Mutations in a nanobody modelled against an HPt domain-containing protein

The starting design is a 115-residue nanobody (VHH) that sets all three CDR loops against a mostly helical surface of an HPt domain-containing protein from a Crocinitomicaceae bacterium. Every structure and binding outcome here is computed, not measured.

Target: MMQGNTSLVDDLVVHFVNHTPQLIDRFEVSLNAGDWNALFGATQRLMSSFRLLQQTEAIDLLNALNEQQVQIMTVTERSQLCQQLRVAVEEFA

Starting nanobody: QVQLVESGGGLVQAGGSLRLSCAASGFTDPILFMYWYRQAPGKEREWVAAILVAFGSTEYADSVKGRFTISRDNAKNTVYLQMNSLKPEDTAVYYCYVKSSGEYWGQGTQVTVSA

The predicted pose of the binder on its target:
Amino acid sequence: MMQGNTSLVDDLVVHFVNHTPQLIDRFEVSLNAGDWNALFGATQRLMSSFRLLQQTEAIDLLNALNEQQVQIMTVTERSQLCQQLRVAVEEFA
Amino acid sequence: QVQLVESGGGLVQAGGSLRLSCAASGFTDPILFMYWYRQAPGKEREWVAAILVAFGSTEYADSVKGRFTISRDNAKNTVYLQMNSLKPEDTAVYYCYVKSSGEYWGQGTQVTVSA
Repeated sequence: MMQGNTSLVDDLVVHFVNHTPQLIDRFEVSLNAGDWNALFGATQRLMSSFRLLQQTEAIDLLNALNEQQVQIMTVTERSQLCQQLRVAVEEFA
Repeated sequence: QVQLVESGGGLVQAGGSLRLSCAASGFTDPILFMYWYRQAPGKEREWVAAILVAFGSTEYADSVKGRFTISRDNAKNTVYLQMNSLKPEDTAVYYCYVKSSGEYWGQGTQVTVSA
């Protein structure tokens, strides 16, 4: 079934697709810094974007984060997590 | 009451197969990563395989690539390790490991591969 209003919906989708990578970059900085307060804010912004993009795996991953897990993550695990979030944006686009 | 229960270990001839299971229960938070580790007699515990639960993405140690497959039951917090083409070098205690609100280890299951 085709979308009836391609102008407005397309603009919103393009905006989120183009800006979600920047949100992931900020999320990664906060994750690597171990700054849970900044990371929580970055997570909420990413959650809003991934809900619009209907990326349930990304939403599930972000919902699984808590402060204790972040404290024990290795560099490799942080990189894998961030890469999967980036793949989720690419698969939508 | 967090529990990790491994099962499926045993004695098998070289070239054979075993399927290990790890059932996770009692976790109050969603599980982010699930892992298999192993420890051979006289050696340090080593990583074998990992799964990023939300995406189902898998990674393997080089020594088991192409022979072992980690998978999960979508409806449960259970992971499996299918081990094919087993070698005597795979003889070890296999441990399930979960990162959640902390680090959790199972009790292990013995796998013995005879020549």

Numbering is sequential along each chain, and all mutations are in the binder. In CDR1, D29 hydrogen-bonds to target N66, P30 and L32 rest on target A64, and F33 and Y35 meet target E77. In CDR2, L52, A54 and F55 surround target L61, while S57 hydrogen-bonds to target Q84. In CDR3, K99 forms a salt bridge with target E77.

Step 1. Together, A54→H and K99→R are predicted to make the nanobody bind better. In CDR2, H54 covers target D60 and L61, as alanine did. R99 keeps the E77 salt bridge but gives up lysine's contact and backbone hydrogen bond with target I72. Binder F33 gains target Q80, while S57 loses its hydrogen bond. These contacts do not clearly explain the gain. The variant becomes the current lead.

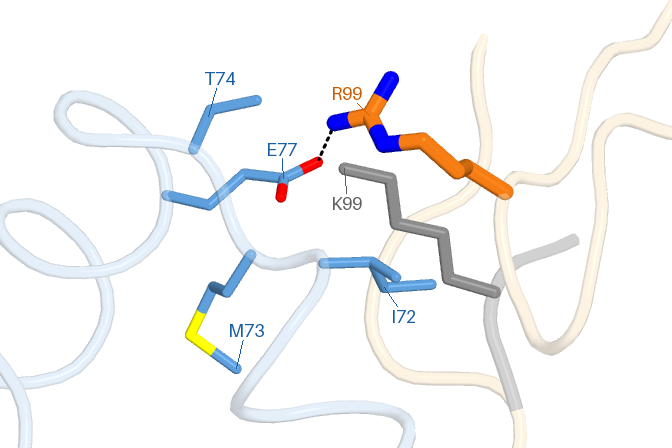
K99→R beside target I72 and E77, with the old side chain gray, the new one orange and target residues blue. In every panel, a dashed line is a polar contact in that particular model; a bond that most other predictions lack is treated as absent in the text.

Step 2. With D29→F, S100→N and S101→D, modelled binding appears enhanced. F29 trades a hydrogen bond to target N66 for packing across N66, Q68 and Q69, whose amides can lie against an aromatic ring. In CDR3, N100 stays peripheral and D101 settles against target Q68. The broader coverage may outweigh binder L52 leaving target L61. All three mutations carry forward.

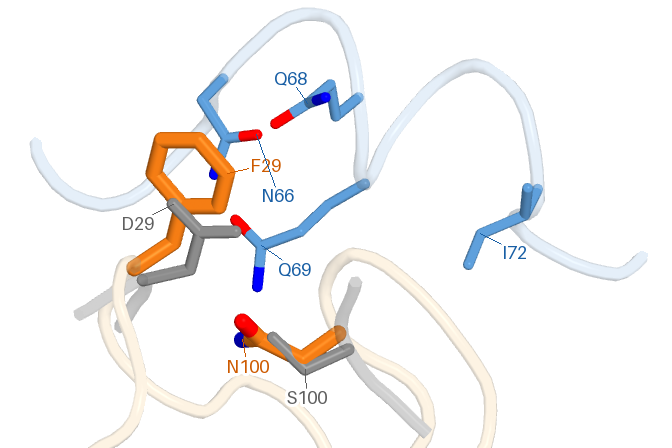
D29→F and S100→N near target N66, Q68, Q69 and I72.

Step 3. The H54→G, F55→M, R99→S variant is expected to lose much of its affinity, and it has no reliable placement on the target. The mutations remove two rings beside target L61 and the charge paired with E77, so several supports may fail at once.

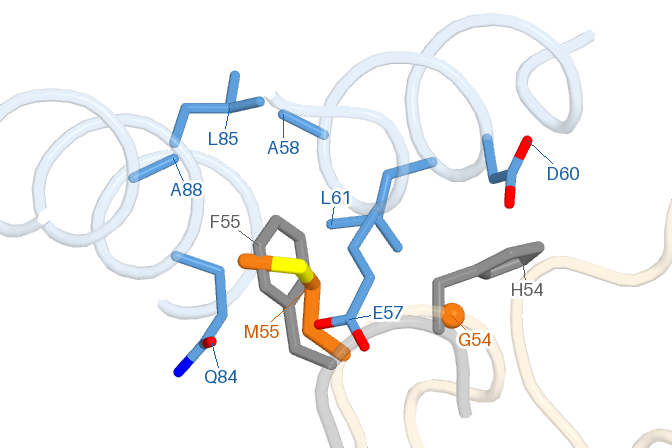
F55→M and H54→G near target E57, D60, L61 and Q84.

Step 4. Once F55→M, N100→R and G102→D are introduced, the nanobody becomes a far weaker predicted binder, with an uncertain position. F55 covered target E57, A58, L61 and Q84, whereas both CDR3 residues only grazed the surface. Flexible methionine may fill that site poorly, but the new charges could also be responsible.

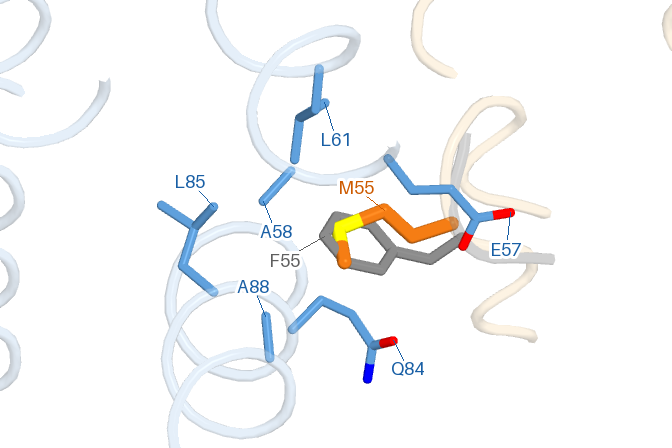
F55→M beside target E57, A58, L61 and Q84.

Step 5. For L52→F with F55→L, predicted binding gets much worse. F52 loses leucine's contact with target Q84 and only brushes Q80. L55 retains target E57, L61 and Q84 but not A58. The bulkier ring at 52 may keep CDR2 from seating closely.

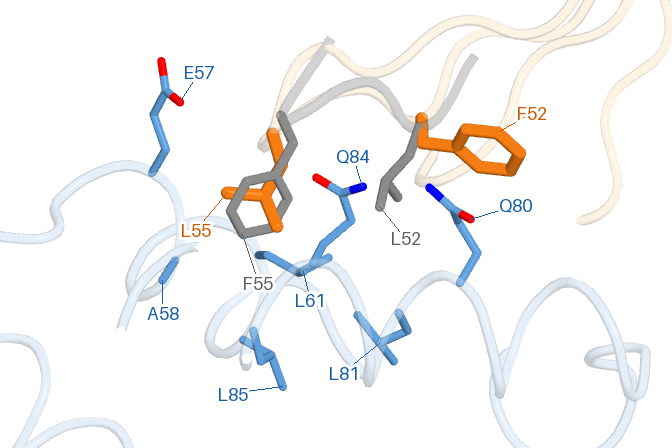
F55→L and L52→F near target L61, Q80 and Q84.

Step 6. In the L32→M, D101→N variant, computed recognition is far poorer than in the current lead. M32 leaves target A64 and Q69 for L61, L65 and M73. N101 loosens from target Q68, and binder F29 loses Q69. Methionine finds hydrophobic partners, but possibly at the expense of the neighbouring fit.

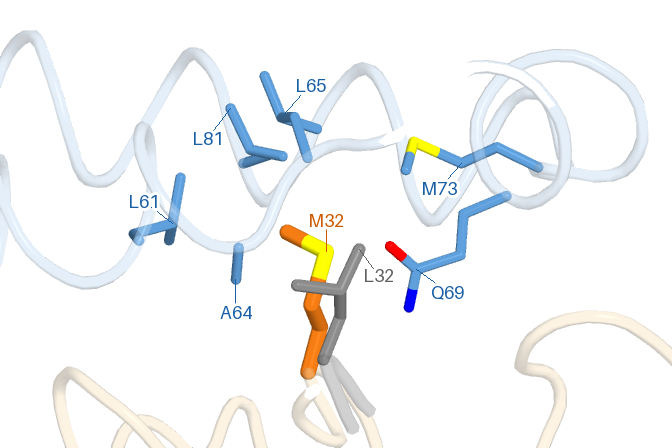
L32→M among target L61, A64, L65, Q69 and M73.

Step 7. L52→G and F55→A are predicted to make the nanobody bind much worse, and the model cannot place it confidently. Both strip hydrophobic bulk from CDR2, probably leaving target L61 and Q84 poorly covered.

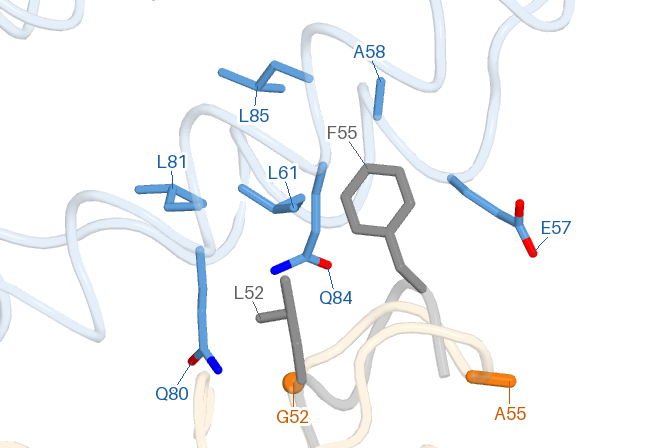
F55→A and L52→G near target A58, L61 and Q84.

Step 8. In the presence of F33→T and H54→I, modelled binding appears greatly diminished, with no dependable arrangement of the complex. Threonine is probably too short to replace the ring on target E77 and Q80. Isoleucine also brings a branched, nonpolar group to acidic target D60.

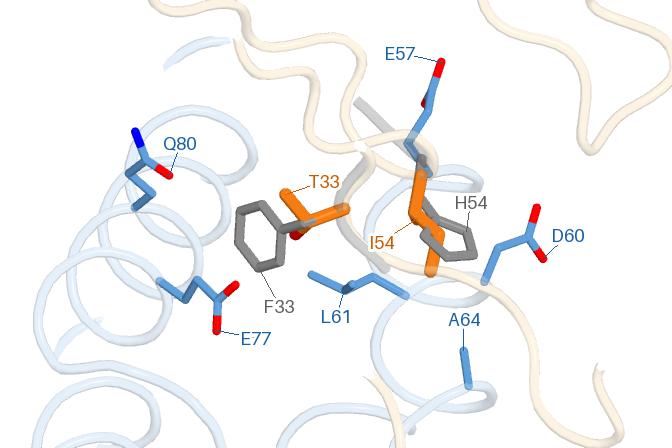
H54→I and F33→T, overlaid on the earlier design's pose, near target D60, L61, E77 and Q80.

Step 9. The L32→I, F55→L variant is expected to gain affinity. I32 keeps target A64 and Q69 and adds hydrophobic L65. L55 reaches the same target residues as phenylalanine, and binder L52 regains target L61. Leucine is thus acceptable at 55, which suggests that L52→F was the liability in step 5, although position 32 also differs. This variant becomes the current lead.

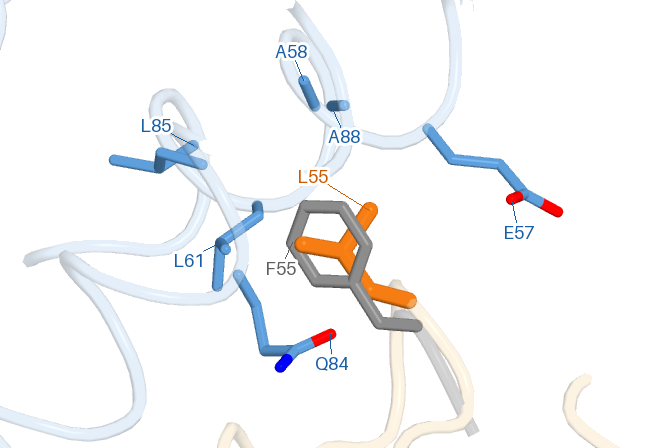
F55→L beside target E57, A58, L61 and Q84.

Step 10. Once E59→G and R99→F are introduced, the design becomes a much weaker predicted binder, without a trustworthy binding geometry. E59 in CDR2 only skimmed target Q80. The likelier cost is at 99, where phenylalanine cannot pair with the charge of target E77.

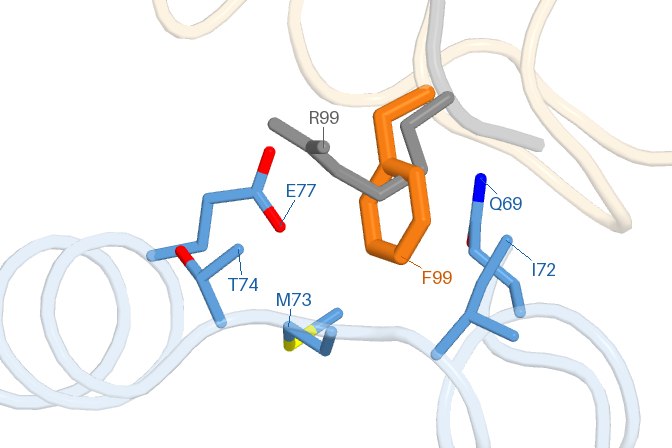
R99→F, overlaid on the earlier design's pose, near target I72 and E77.

Step 11. With F29→Y, P30→N and D101→G, predicted binding gets worse. Y29 adds contact with target Q69 and a hydrogen bond to Q68. N30 stays on target A64 and bonds to Q69 through its backbone, while G101 loses the packing against Q68. That loss, or greater loop flexibility, may outweigh the new hydrogen bonds.

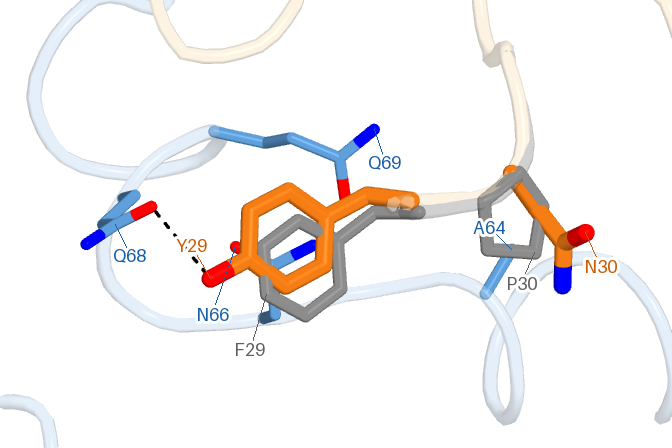
F29→Y and P30→N near target A64, N66, Q68 and Q69.

Step 12. In the E59→S, R99→Y, N100→L variant, computed recognition is far poorer, and the binder's position is unresolved. Positions 59 and 100 made only marginal contact. Tyrosine can donate a hydrogen bond but has no positive charge, again pointing to the lost salt bridge with target E77.

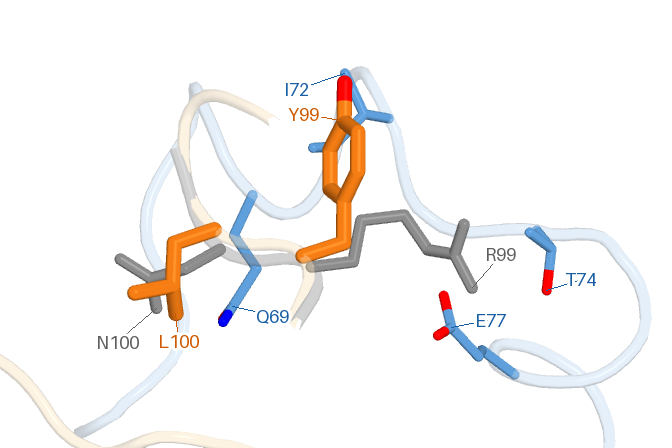
R99→Y and N100→L, overlaid on the earlier design's pose, near target Q69, I72 and E77.

Step 13. H54→A and R99→K, which reverse step 1, are predicted to make the nanobody bind worse. A54 still touches target D60 and L61. K99 keeps the E77 salt bridge and recovers the backbone hydrogen bond to target I72. The histidine and arginine pair is therefore preferred in both backgrounds, though the contacts show neither why nor which matters more.

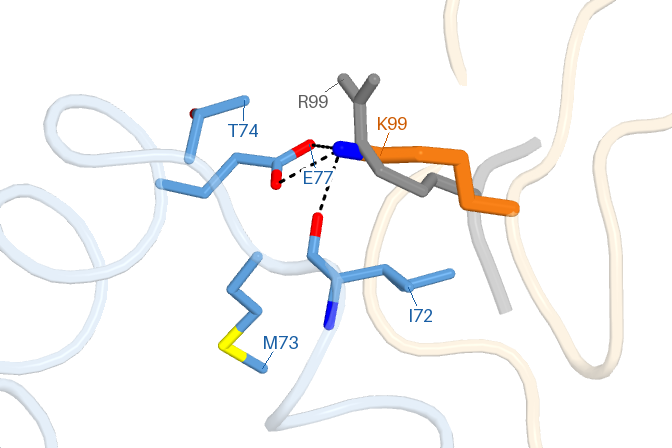
R99→K beside target I72 and E77.

Step 14. With P30→K and R99→M, modelled binding appears sharply diminished, and no convincing complex emerges. Methionine offers length but no charge for target E77. Lysine also replaces the rigid proline resting on target A64, so either mutation could contribute.

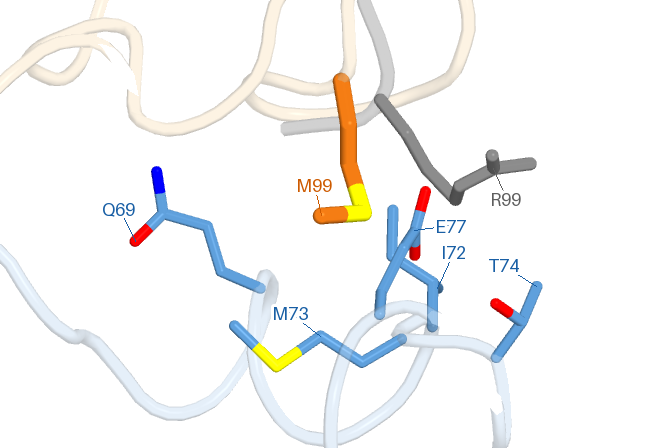
R99→M near target I72, T74 and E77.

Step 15. The L55→P, S57→D, D101→M variant is expected to lose much of its affinity and cannot be positioned reliably. Proline may distort CDR2 over target L61. Aspartate replaces a serine that hydrogen-bonds to target Q80 in the current lead, and methionine replaces the acidic side chain against target Q68.

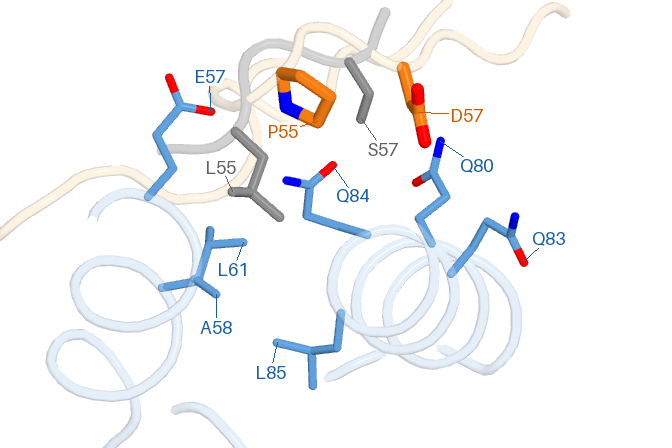
L55→P and S57→D near target L61, Q80 and Q84.

Step 16. Once P30→N and F33→R are introduced, the nanobody becomes a far weaker predicted binder, with its placement in doubt. N30 was compatible with a defined complex in step 11, so suspicion falls on position 33. Despite its complementary charge, arginine may not substitute for a ring against target E77 and Q80.

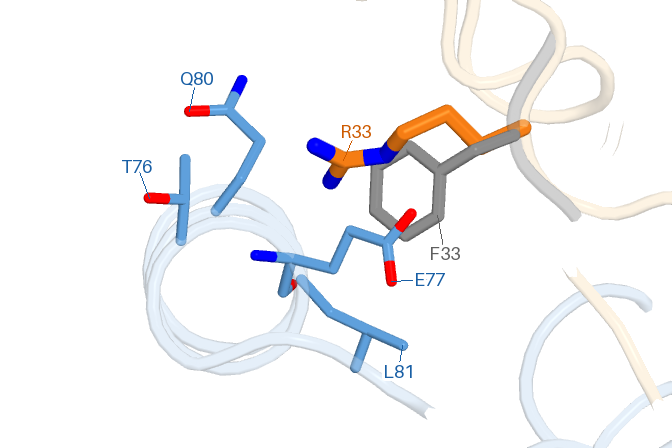
F33→R, overlaid on the earlier design's pose, near target E77 and Q80.

Step 17. For F29→Y, I32→L and S57→I, predicted binding gets much worse. Y29 touches target N66 and Q68, as phenylalanine did. L32 loses target L65, and I57 remains on Q84 but cannot hydrogen-bond to Q80. Both losses are plausible contributors.

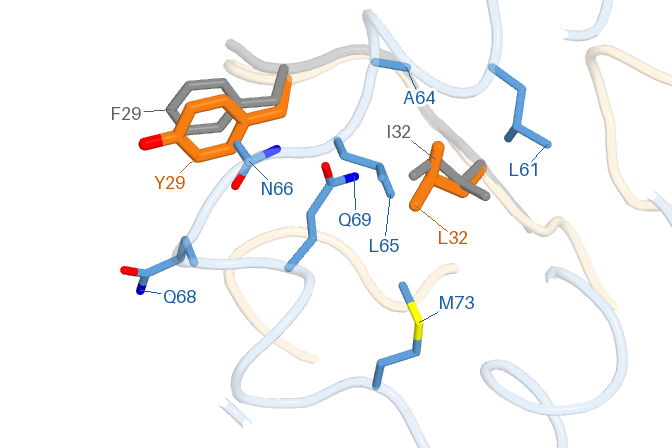
I32→L and F29→Y near target A64, L65, N66 and Q68.

Step 18. In the H54→N, L55→N variant, computed recognition is far poorer than in the current lead, and the model finds no credible fit. Two small polar amides probably make a poor cover for hydrophobic target L61 and A58.

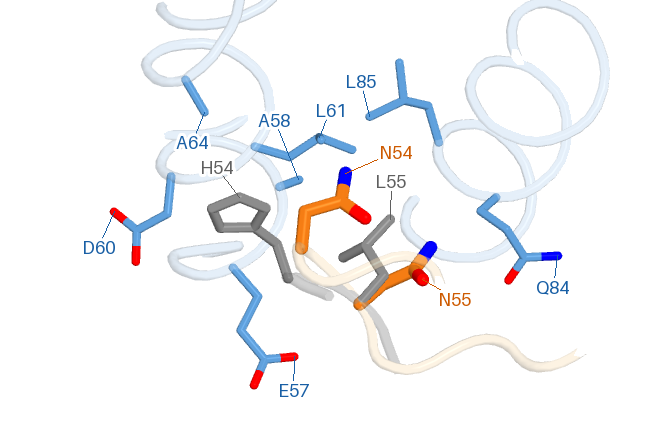
L55→N and H54→N, overlaid on the earlier design's pose, near target A58, D60 and L61.

The best design overall comes from step 9 and carries D29→F, L32→I, A54→H, F55→L, K99→R, S100→N and S101→D. It is predicted to bind far better than the starting design, with moderate confidence in the interface. Its model also includes a salt bridge from binder framework residue R72 to target E57.

Final nanobody: QVQLVESGGGLVQAGGSLRLSCAASGFTFPIIFMYWYRQAPGKEREWVAAILVHLGSTEYADSVKGRFTISRDNAKNTVYLQMNSLKPEDTAVYYCYVRNDGEYWGQGTQVTVSA

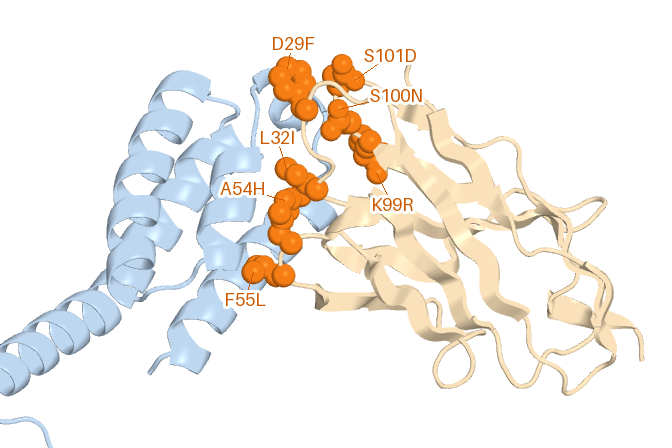
The final complex, with the target pale blue, the binder pale orange and side chains that differ from the start as orange spheres.

Because mutations came in groups, preferences at single positions are inferences. The predictions favor hydrophobic cover around target L61, with leucine at binder 52 and leucine or phenylalanine at 55, beside H54 on target D60. At target E77, they favor a positive residue at 99, preferably arginine when paired with H54, supported by the F33 ring and a hydrogen bond from Y35. Along target A64 to Q69, they favor F29, P30, a branched I32 that reaches L65, and D101 against Q68. A small polar S57 suits target Q80.

The predictions argue against an uncharged residue at 99, losing the ring at 33, changing the size of L52, and methionine, proline, or a small or polar residue at 55. Extra hydrogen bonds alone do not ensure better predicted binding.